The nanobody in this study covers a patch of xanthine phosphoribosyltransferase, from Oceanospirillales, made up of a strand, the loop that follows it and one face of a neighbouring helix. The patch mixes leucines and isoleucines with polar side chains and exposed backbone.

Target sequence: MAEAADHQGSYHQEMHISWEEFHRDARALAEMLKDREWKGMLAITRGGLGPATVLSRELDITHVDTICITSYDHQDQGELQLLKSISLEDGGEGWLVVDDLVDTGKTIQLVKEILPQAHVAALYAKPKGEDMADTYLTRVDQKCWVFFPWEE

Starting nanobody: EVQLLESGGGLVQPGGSLRLSCAASGRTSSLLIMGWFRQAPGKGREFVATIFWKSGITYYGDSVKGRFTISRDNSKNTAYLQMNSLRAEDTAVYYCAAARQVPPFLEDAEGYDYWGQGTQVTVSS

Backbone model:
């Protein structure tokens, strides 16, 4: 029997996630987060929008908002541009912040500076950024390229 | 309460450089961002730059990107604005600003809780 993932060496290079696999993983992540009640949820756009769709339903969270962070190549140091933030009381205590993948953790670092009391969750995390997520479902190799179903 | 005090303004020739400082005092431990706005005669306040206090991550207005550098010294509760390659259109009163919550848009002056009294920068030959 081949490896359970049945990928042709893609664990080090590519990981293609179907809609069905994504839905199953997002529900599994929601199970890890059901141990408390949430005041609201923020998706880190755009990647967090998919997981937020499933998580908000599974966790019964109706107040869903976004924090919009992107990157521009023509900024000299820049890597991150904060297009839209959100002002929350108590540093975001009781709020769940969701992303699809944590790579280096730079986006999460900014989010935690803005909302130091919020809980950050992701589906997948790579080694360089895994310590920045408070909860994540699956560790993925640093060199693996992850293709989410909405990206195909 | 937080008090902001700007310094370093003055008269400079086109192409010159100037460094502004903004010292924060009072209950500064709650500040998340600190930055600069400027106001030229007859215009509204223009976003110049903001720095995130803990991480040091910076954002710049389009008109100053590449020429100005914002930095901070956490031990002195002070932010700095290094202004290089100054032009006549940089002439303005420069205001230090700070906030305890990050506003939805960093460029919106209404999102900042504390303001200094301003320091004049004049670029003239």
């Amino acid at each position: 029997m081949a490896e359970a993932a049945d990928h042709q060496g893609s664990y080090h290079q590519e990981m293609h996630i179907s809609w069905e696999e994504f839905h199953r993983d997002a529900r599994a992540l929601a199970e890890m987060l059901k141990d408390r009640e949430w005041k609201g949820m923020l998706a880190i756009t755009r990647g967090g929008l998919g997981p937020a769709t499933v998580l908000s339903r599974e966790l019964d969270i109706t107040h869903v908002d976004t924090i919009c962070i992107t990157s521009y190549d023509h900024q000299d140091q820049g890597e991150l541009q904060l297009l839209k933030s959100i002002s929350l009381e108590d540093g975001g205590e009781g709020w769940l912040v969701v992303d699809d993948l944590v790579d280096t953790g730079k986006t999460i670092q900014l989010v935690k500076e803005i909302l130091p009391q919020a809980h950050v969750a992701a589906l997948y995390a790579k080694p360089k950024g895994e310590d920045m997520a408070d909860t994540y479902l699956t560790r993925v190799d640093q060199k693996c390229w992850v293709f989410f179903p909405w990206e195909e | 309460e937080v008090q902001l005090l700007e310094s370093g303004g003055g008269l400079v020739q086109p192409g010159g450089s100037l460094r502004l400082s903004c010292a924060a005092s009072g209950r500064t431990s709650s500040l998340l961002i600190m930055g600069w706005f400027r106001q030229a005669p007859g215009k509204g306040r223009e976003f110049v730059a903001t720095i995130f206090w803990k991480s040091g991550i910076t954002y710049y207005g389009d008109s100053v990107k590449g020429r100005f550098t914002i930095s901070r010294d956490n031990s002195k509760n002070t932010a700095y604005l290094q202004m290089n390659s100054l032009r006549a259109e940089d002439t303005a009163v420069y205001y230090c600003a700070a906030a305890r919550q990050v506003p939805p848009f960093l460029e919106d002056a209404e999102g900042y809780d504390y303001w200094g009294q301003g320091t004049q920068v004049t670029v003239s030959s």

Residues are numbered sequentially along each chain, not by an antibody scheme. Every structure here is computed, and every effect on binding is inferred from those models rather than measured. Each variant is made from, and compared with, the baseline, meaning the best design so far.

## Variant 1: Positions 102 and 105

In the binder's CDR3, Val102 packs against the target's Ile114 and hydrogen-bonds through its backbone to Ser87, while Phe105 rests on the target's Lys84. What do V102A and F105Y do together?

They are predicted to impair binding severely. No reliable pose emerges, and either the smaller side chain or the added hydroxyl could be responsible.

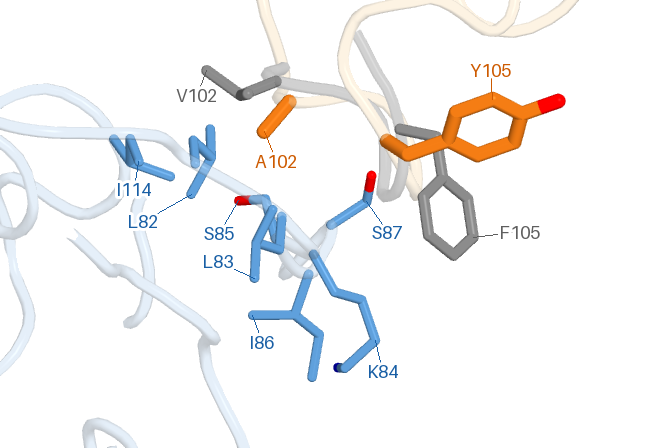
V102A and F105Y laid onto the earlier pose near Lys84, Ser87 and Ile114, with old side chains gray, new ones orange and target residues blue. Each close-up shows one of several predicted models, with close polar atoms joined by dashes; the description keeps to bonds found in a majority of the models.

## Variant 2: Positions 55 and 59

In CDR2, Ser55 hydrogen-bonds to the target's Glu113, and Tyr59 lies along its Leu80, Gln81 and Leu82, bonding to the strand's backbone. How does S55N with Y59M fare?

This is a far poorer predicted binder, with no dependable placement. Asparagine may fit the serine's site badly, or flexible methionine may be a poor substitute for a flat ring.

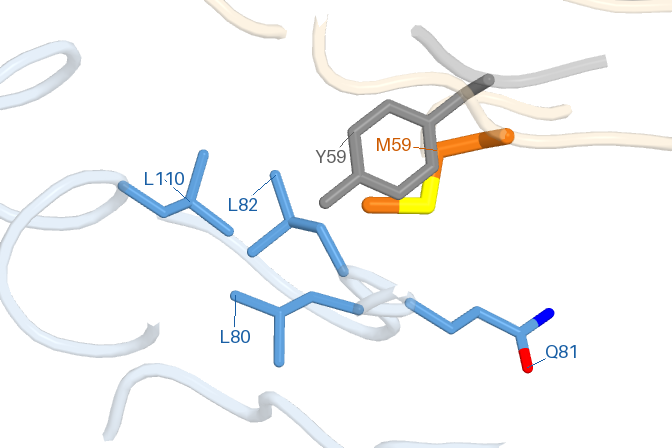
Y59M beside the target's Leu80, Gln81, Leu82 and Leu110.

## Variant 3: Position 101

The binder's Gln101 packs on the target's Ser87 and hydrogen-bonds to the backbone of Leu88. What follows from Q101I?

The edit is predicted to improve binding and joins the baseline. Isoleucine keeps the Ser87 contact without the hydrogen bond, so that bond seems dispensable. Its branched, less flexible side chain may steady the loop.

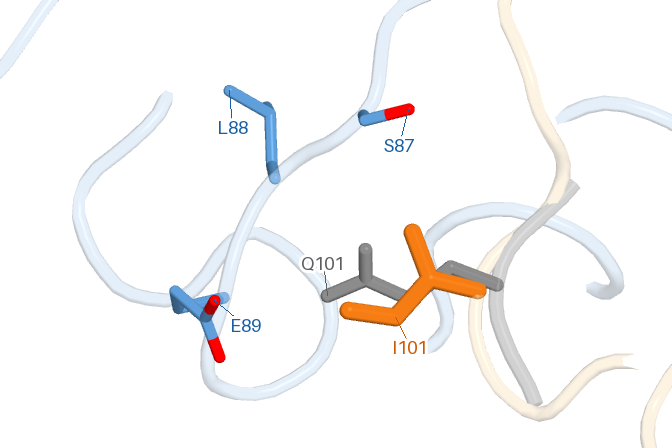
Q101I near the target's Ser87, Leu88 and Glu89.

## Variant 4: Position 32

Leu32, in CDR1, only grazes the target's Glu113 and Ile114. What happens with L32F?

Predicted binding falls sharply, and the complex cannot be modelled with confidence. A light contact need not mean spare room: the ring probably crowds the helix or the binder's own loops.

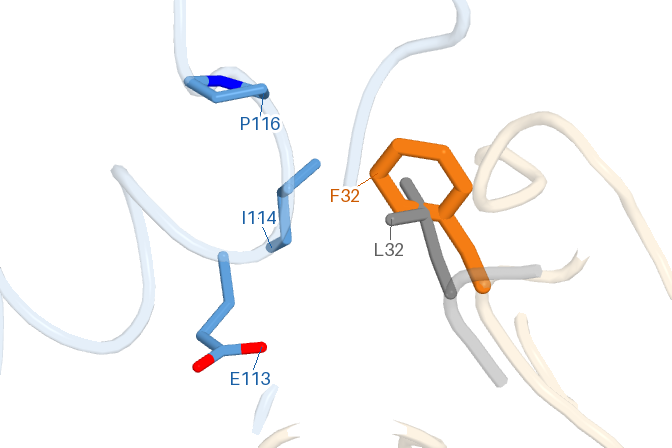
L32F near the target's Glu113, Ile114 and Pro116.

## Variant 5: Positions 101 and 104

The binder's Ile101 rests on the target's Ser87, and Pro104 makes a backbone-to-backbone hydrogen bond with Ser85. What is the effect of I101P with P104E?

The pair is predicted to diminish binding greatly, leaving no convincing pose. Removing one proline and adding another could reshape CDR3, though the new charge may also matter.

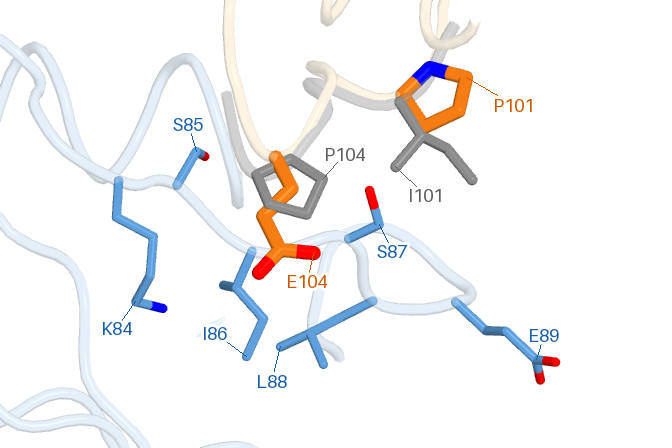
I101P and P104E along the target's Lys84 to Glu89.

## Variant 6: Positions 55 and 105

The binder's Ser55 bonds to the target's Glu113, and Phe105 covers Lys84. How do S55E and F105A compare?

They make a much poorer predicted binder that finds no clear position. Glutamate plausibly repels Glu113, and alanine cannot cover the lysine's hydrocarbon stem, but the two effects are not separated.

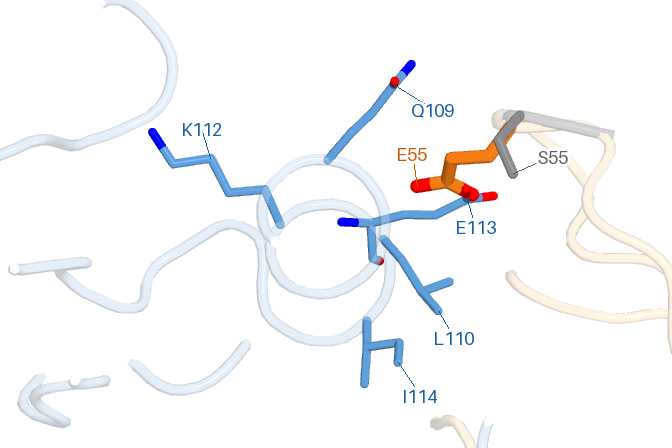
S55E laid onto the earlier pose near the target's Gln109, Leu110 and Glu113.

## Variant 7: Positions 52 and 58

In CDR2, Phe52 packs against the target's Leu82, Leu110, Glu113 and Ile114, while Thr58 has no stable contact. What comes of F52L with T58V?

Predicted binding is about the same, and the baseline stands. Leu52 merely brushes Leu110 and Glu113, Val58 stays out of contact, and the binder's Val102 loses its bond to Ser87. The contacts do not explain why these losses cost so little.

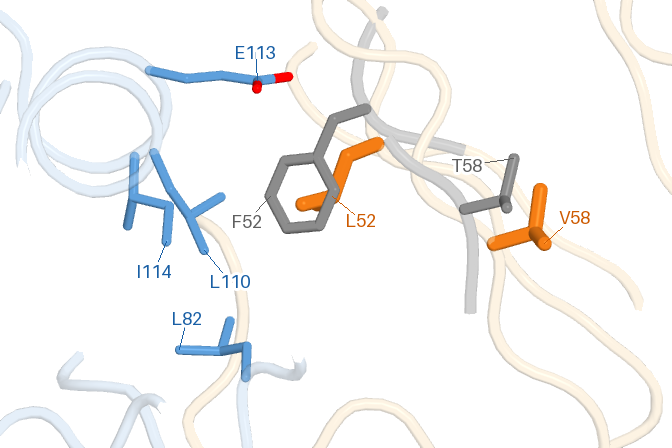
F52L and T58V, with the target's Leu82, Leu110, Glu113 and Ile114.

## Variant 8: Position 104

The binder's Pro104 pairs its backbone with the target's Ser85. What does P104T do?

It leaves predicted binding essentially unchanged and is not kept. Threonine preserves the pairing and adds packing on Lys84, suggesting that the backbone bond does not need proline's rigidity.

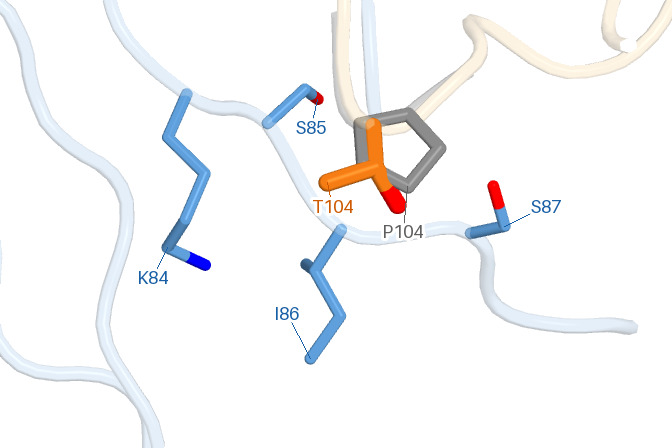
P104T beside the target's Lys84, Ser85 and Ser87.

## Variant 9: Positions 102 and 104

The binder's Val102 contacts the target's Ser87 and Ile114, and Pro104 bonds to Ser85. What if V102A accompanies P104T?

Together they are predicted to boost binding, and both enter the baseline. Ala102 keeps the Ser87 bond but leaves Ile114, Thr104 engages Lys84 and Ser85, and the binder's Leu32 now packs on Glu113. Since P104T alone is neutral, alanine makes the difference in this setting, perhaps by letting the loops settle closer. This also casts suspicion on F105Y in the first variant.

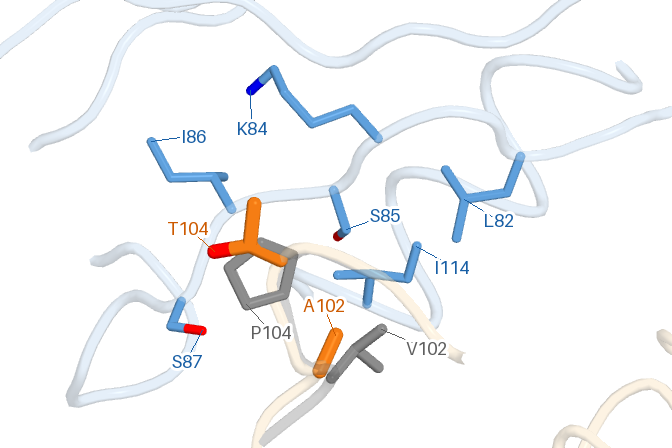
V102A and P104T near the target's Lys84, Ser85, Ser87 and Ile114.

## Variant 10: Positions 104 and 106

The binder's Thr104 engages the target's Lys84 and Ser85, and Leu106 packs on Leu82. What results from T104S with L106R?

These edits are predicted to impair binding. The nanobody shifts pose, with Ser104 bonding to the target's Asp134 and Tyr136, and Arg106 to Leu137 and Thr138. A charged arginine probably suits the greasy Leu82 poorly, although serine's share is unknown.

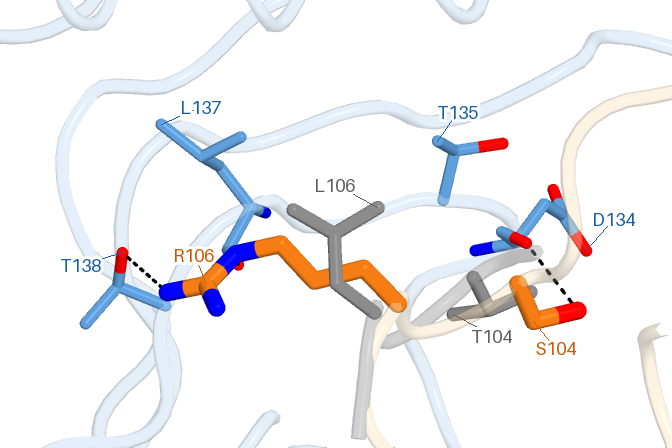
T104S and L106R near the target's Asp134, Leu137 and Thr138, with the old binder laid onto the new pose.

## Variant 11: Positions 101 and 105

The binder's Ile101 and Phe105 lie against the target's Ser87 and Lys84, respectively. How does I101Q with F105Q fare?

It is a far poorer predicted binder. In an altered pose, Gln101 grazes the target's Asp35, while Gln105 meets Tyr136 and Leu137. Undoing Q101I likely costs something, but the starting design holds the original site with Gln101, which points toward the lost ring.

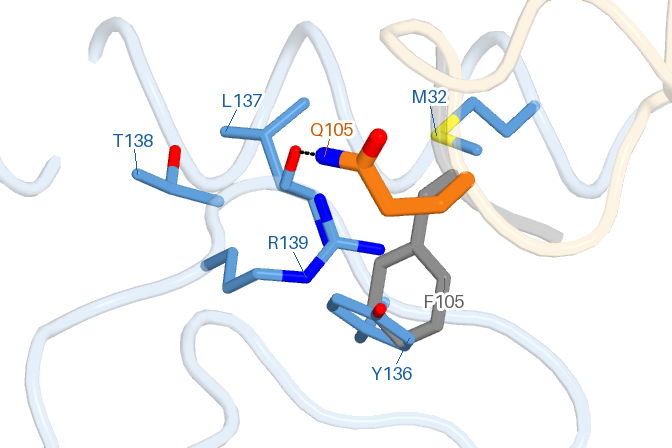
F105Q near the target's Tyr136 and Leu137, with the old binder laid onto the new pose.

## Variant 12: Positions 101 and 104

Ile101 and Thr104 of the binder sit along the target's Lys84, Ser85 and Ser87. What do I101F and T104D bring?

A large drop in predicted binding follows. Phe101 hardly reaches Ser87 and Leu88, and Asp104 keeps the Ser85 bond but loses the packing on Lys84, despite their opposite charges. The binder's Trp53 gains a backbone bond to Glu113, while Ala102 loses its bond to Ser87. CDR3 appears to fit less snugly.

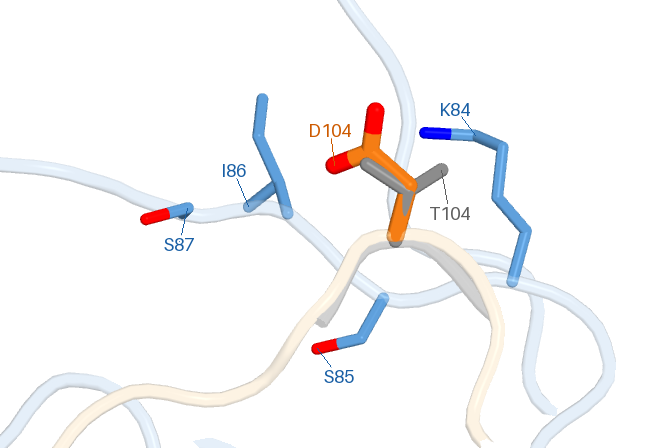
T104D beside the target's Lys84, Ser85 and Ser87.

## Variant 13: Positions 101 and 104

With the binder's Ile101 still on the target's Ser87, and Thr104 on Lys84 and Ser85, what about I101Q plus T104F?

The combination is predicted to diminish binding markedly, and no trustworthy pose appears. Beyond the loss of isoleucine, a bulky ring at 104 may obstruct the close backbone pairing.

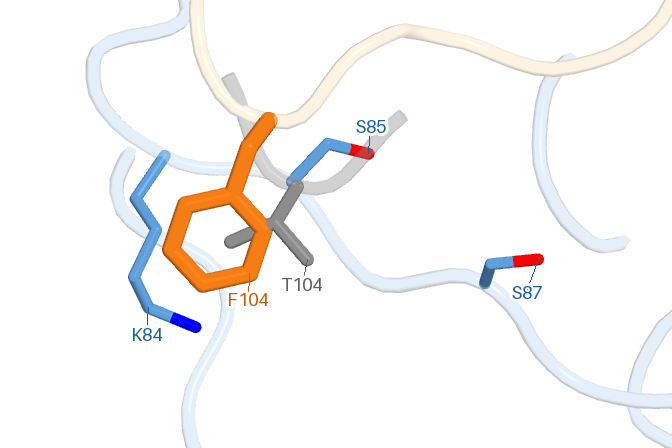
T104F near the target's Lys84, Ser85 and Ser87.

## Variant 14: Positions 54 and 55

The binder's Lys54 and Ser55 both hydrogen-bond through their backbones to the target's Glu113. Lys54 also packs against it, and the serine's side chain bonds to it. What do K54G and S55L do?

They are predicted to impair binding heavily, and the placement becomes uncertain. Losing both a positive charge and a hydroxyl probably dismantles the cradle around the glutamate.

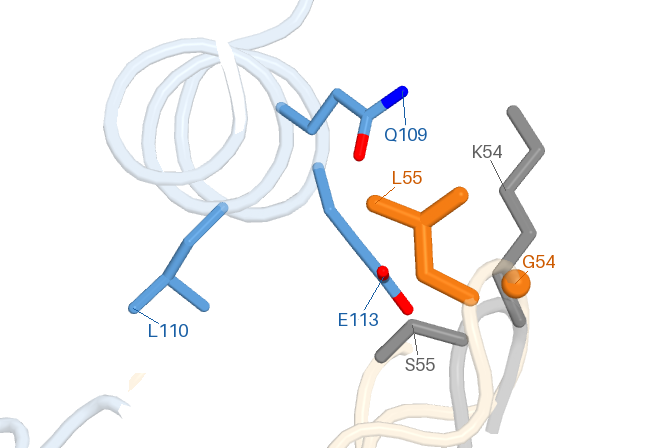
K54G and S55L near the target's Gln109, Leu110 and Glu113.

## Variant 15: Position 104

The binder's Thr104 packs on the target's Lys84 and pairs with Ser85. What does T104R do alone?

It gives a poorer predicted binder in a different pose. Arg104 bonds to the target's backbone at Glu130, Asp131, Ala133 and Tyr136. A long, positive side chain may be unwelcome beside Lys84, and the new bonds do not compensate.

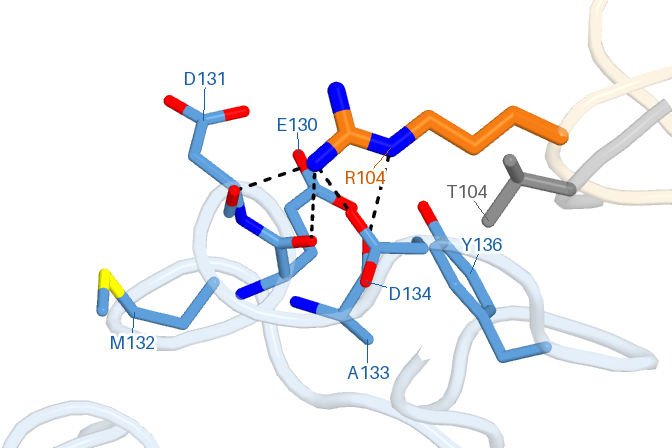
T104R near the target's Glu130, Asp131, Ala133 and Tyr136, with the old binder laid onto the new pose.

## Variant 16: Positions 33 and 59

Ile33, in CDR1, makes no lasting target contact, while the binder's Tyr59 now packs on the target's Gln81 and Leu82 and bonds to the latter's backbone. What follows from I33T with Y59F?

The pair is predicted to improve binding and is carried forward. Thr33 remains out of contact, while Phe59 gives up the hydrogen bond and extends its packing to Leu80 and Leu110. Elsewhere, the binder's Trp53 bonds to Glu113, Ala102 reaches Ile114 and Thr104 bonds to Ser87. Without its hydroxyl, the ring may nestle better among the leucines, though I33T could contribute indirectly.

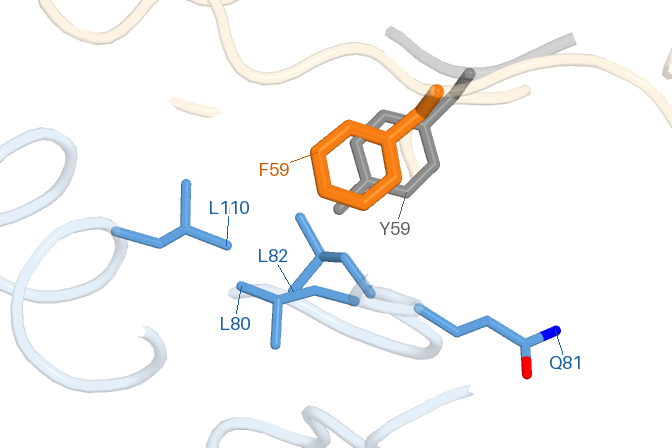
Y59F beside the target's Leu80, Gln81, Leu82 and Leu110.

## Variant 17: Positions 102 and 103

The binder's Ala102 bonds to the target's Ser87 and packs on Ile114, while Pro103 skims Ser85 and Ser87. How do A102N and P103N fare?

This variant is a much poorer predicted binder. The pose changes, and neither asparagine holds a steady contact. A polar group facing Ile114, or a loop loosened by losing proline, could explain it.

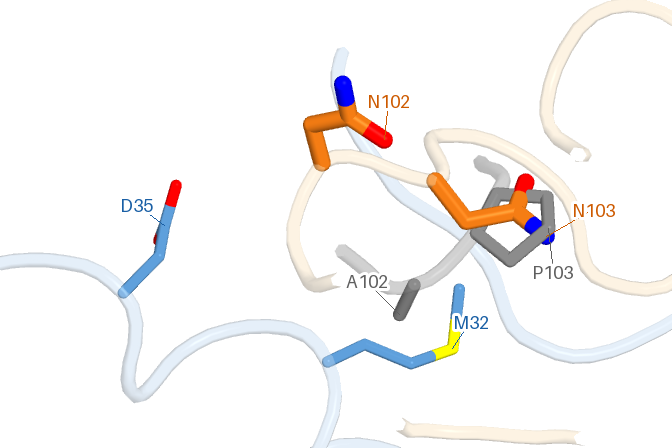
A102N and P103N with the target's Met32 and Asp35, the old binder being laid onto the new pose.

## What the target favors

The best design is variant 16, carrying I33T, Y59F, Q101I, V102A and P104T. It has a confidently modelled interface and is a far better predicted binder than the start.

Final nanobody: EVQLLESGGGLVQPGGSLRLSCAASGRTSSLLTMGWFRQAPGKGREFVATIFWKSGITFYGDSVKGRFTISRDNSKNTAYLQMNSLRAEDTAVYYCAAARIAPTFLEDAEGYDYWGQGTQVTVSS

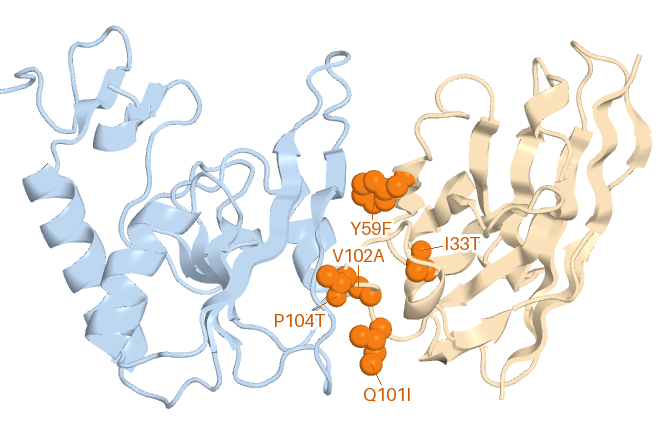
The whole final complex, with the target pale blue, the binder pale orange and side chains that differ from the start as orange spheres.

The predictions favor nonpolar cover for the target's Leu80, Leu82, Leu110 and Ile114, supplied by the binder's Leu32, Phe52, Ile57, Phe59 and Leu106, with some latitude at 52. The target's Glu113 is held by the backbone of binder residues 53 to 55, aided by lysine at 54 and a small hydroxyl side chain at 55. Along the target's Lys84 to Ser87, the models prefer isoleucine at 101, alanine at 102 together with threonine at 104, and phenylalanine at 105.

They disfavor a ring at 32 and a large or charged residue at 104. Replacing Ser55, Phe105 or Leu106 also looks risky, although those edits are only tested in pairs. Extra hydrogen bonds are not worth pursuing at the cost of a snug fit on this patch.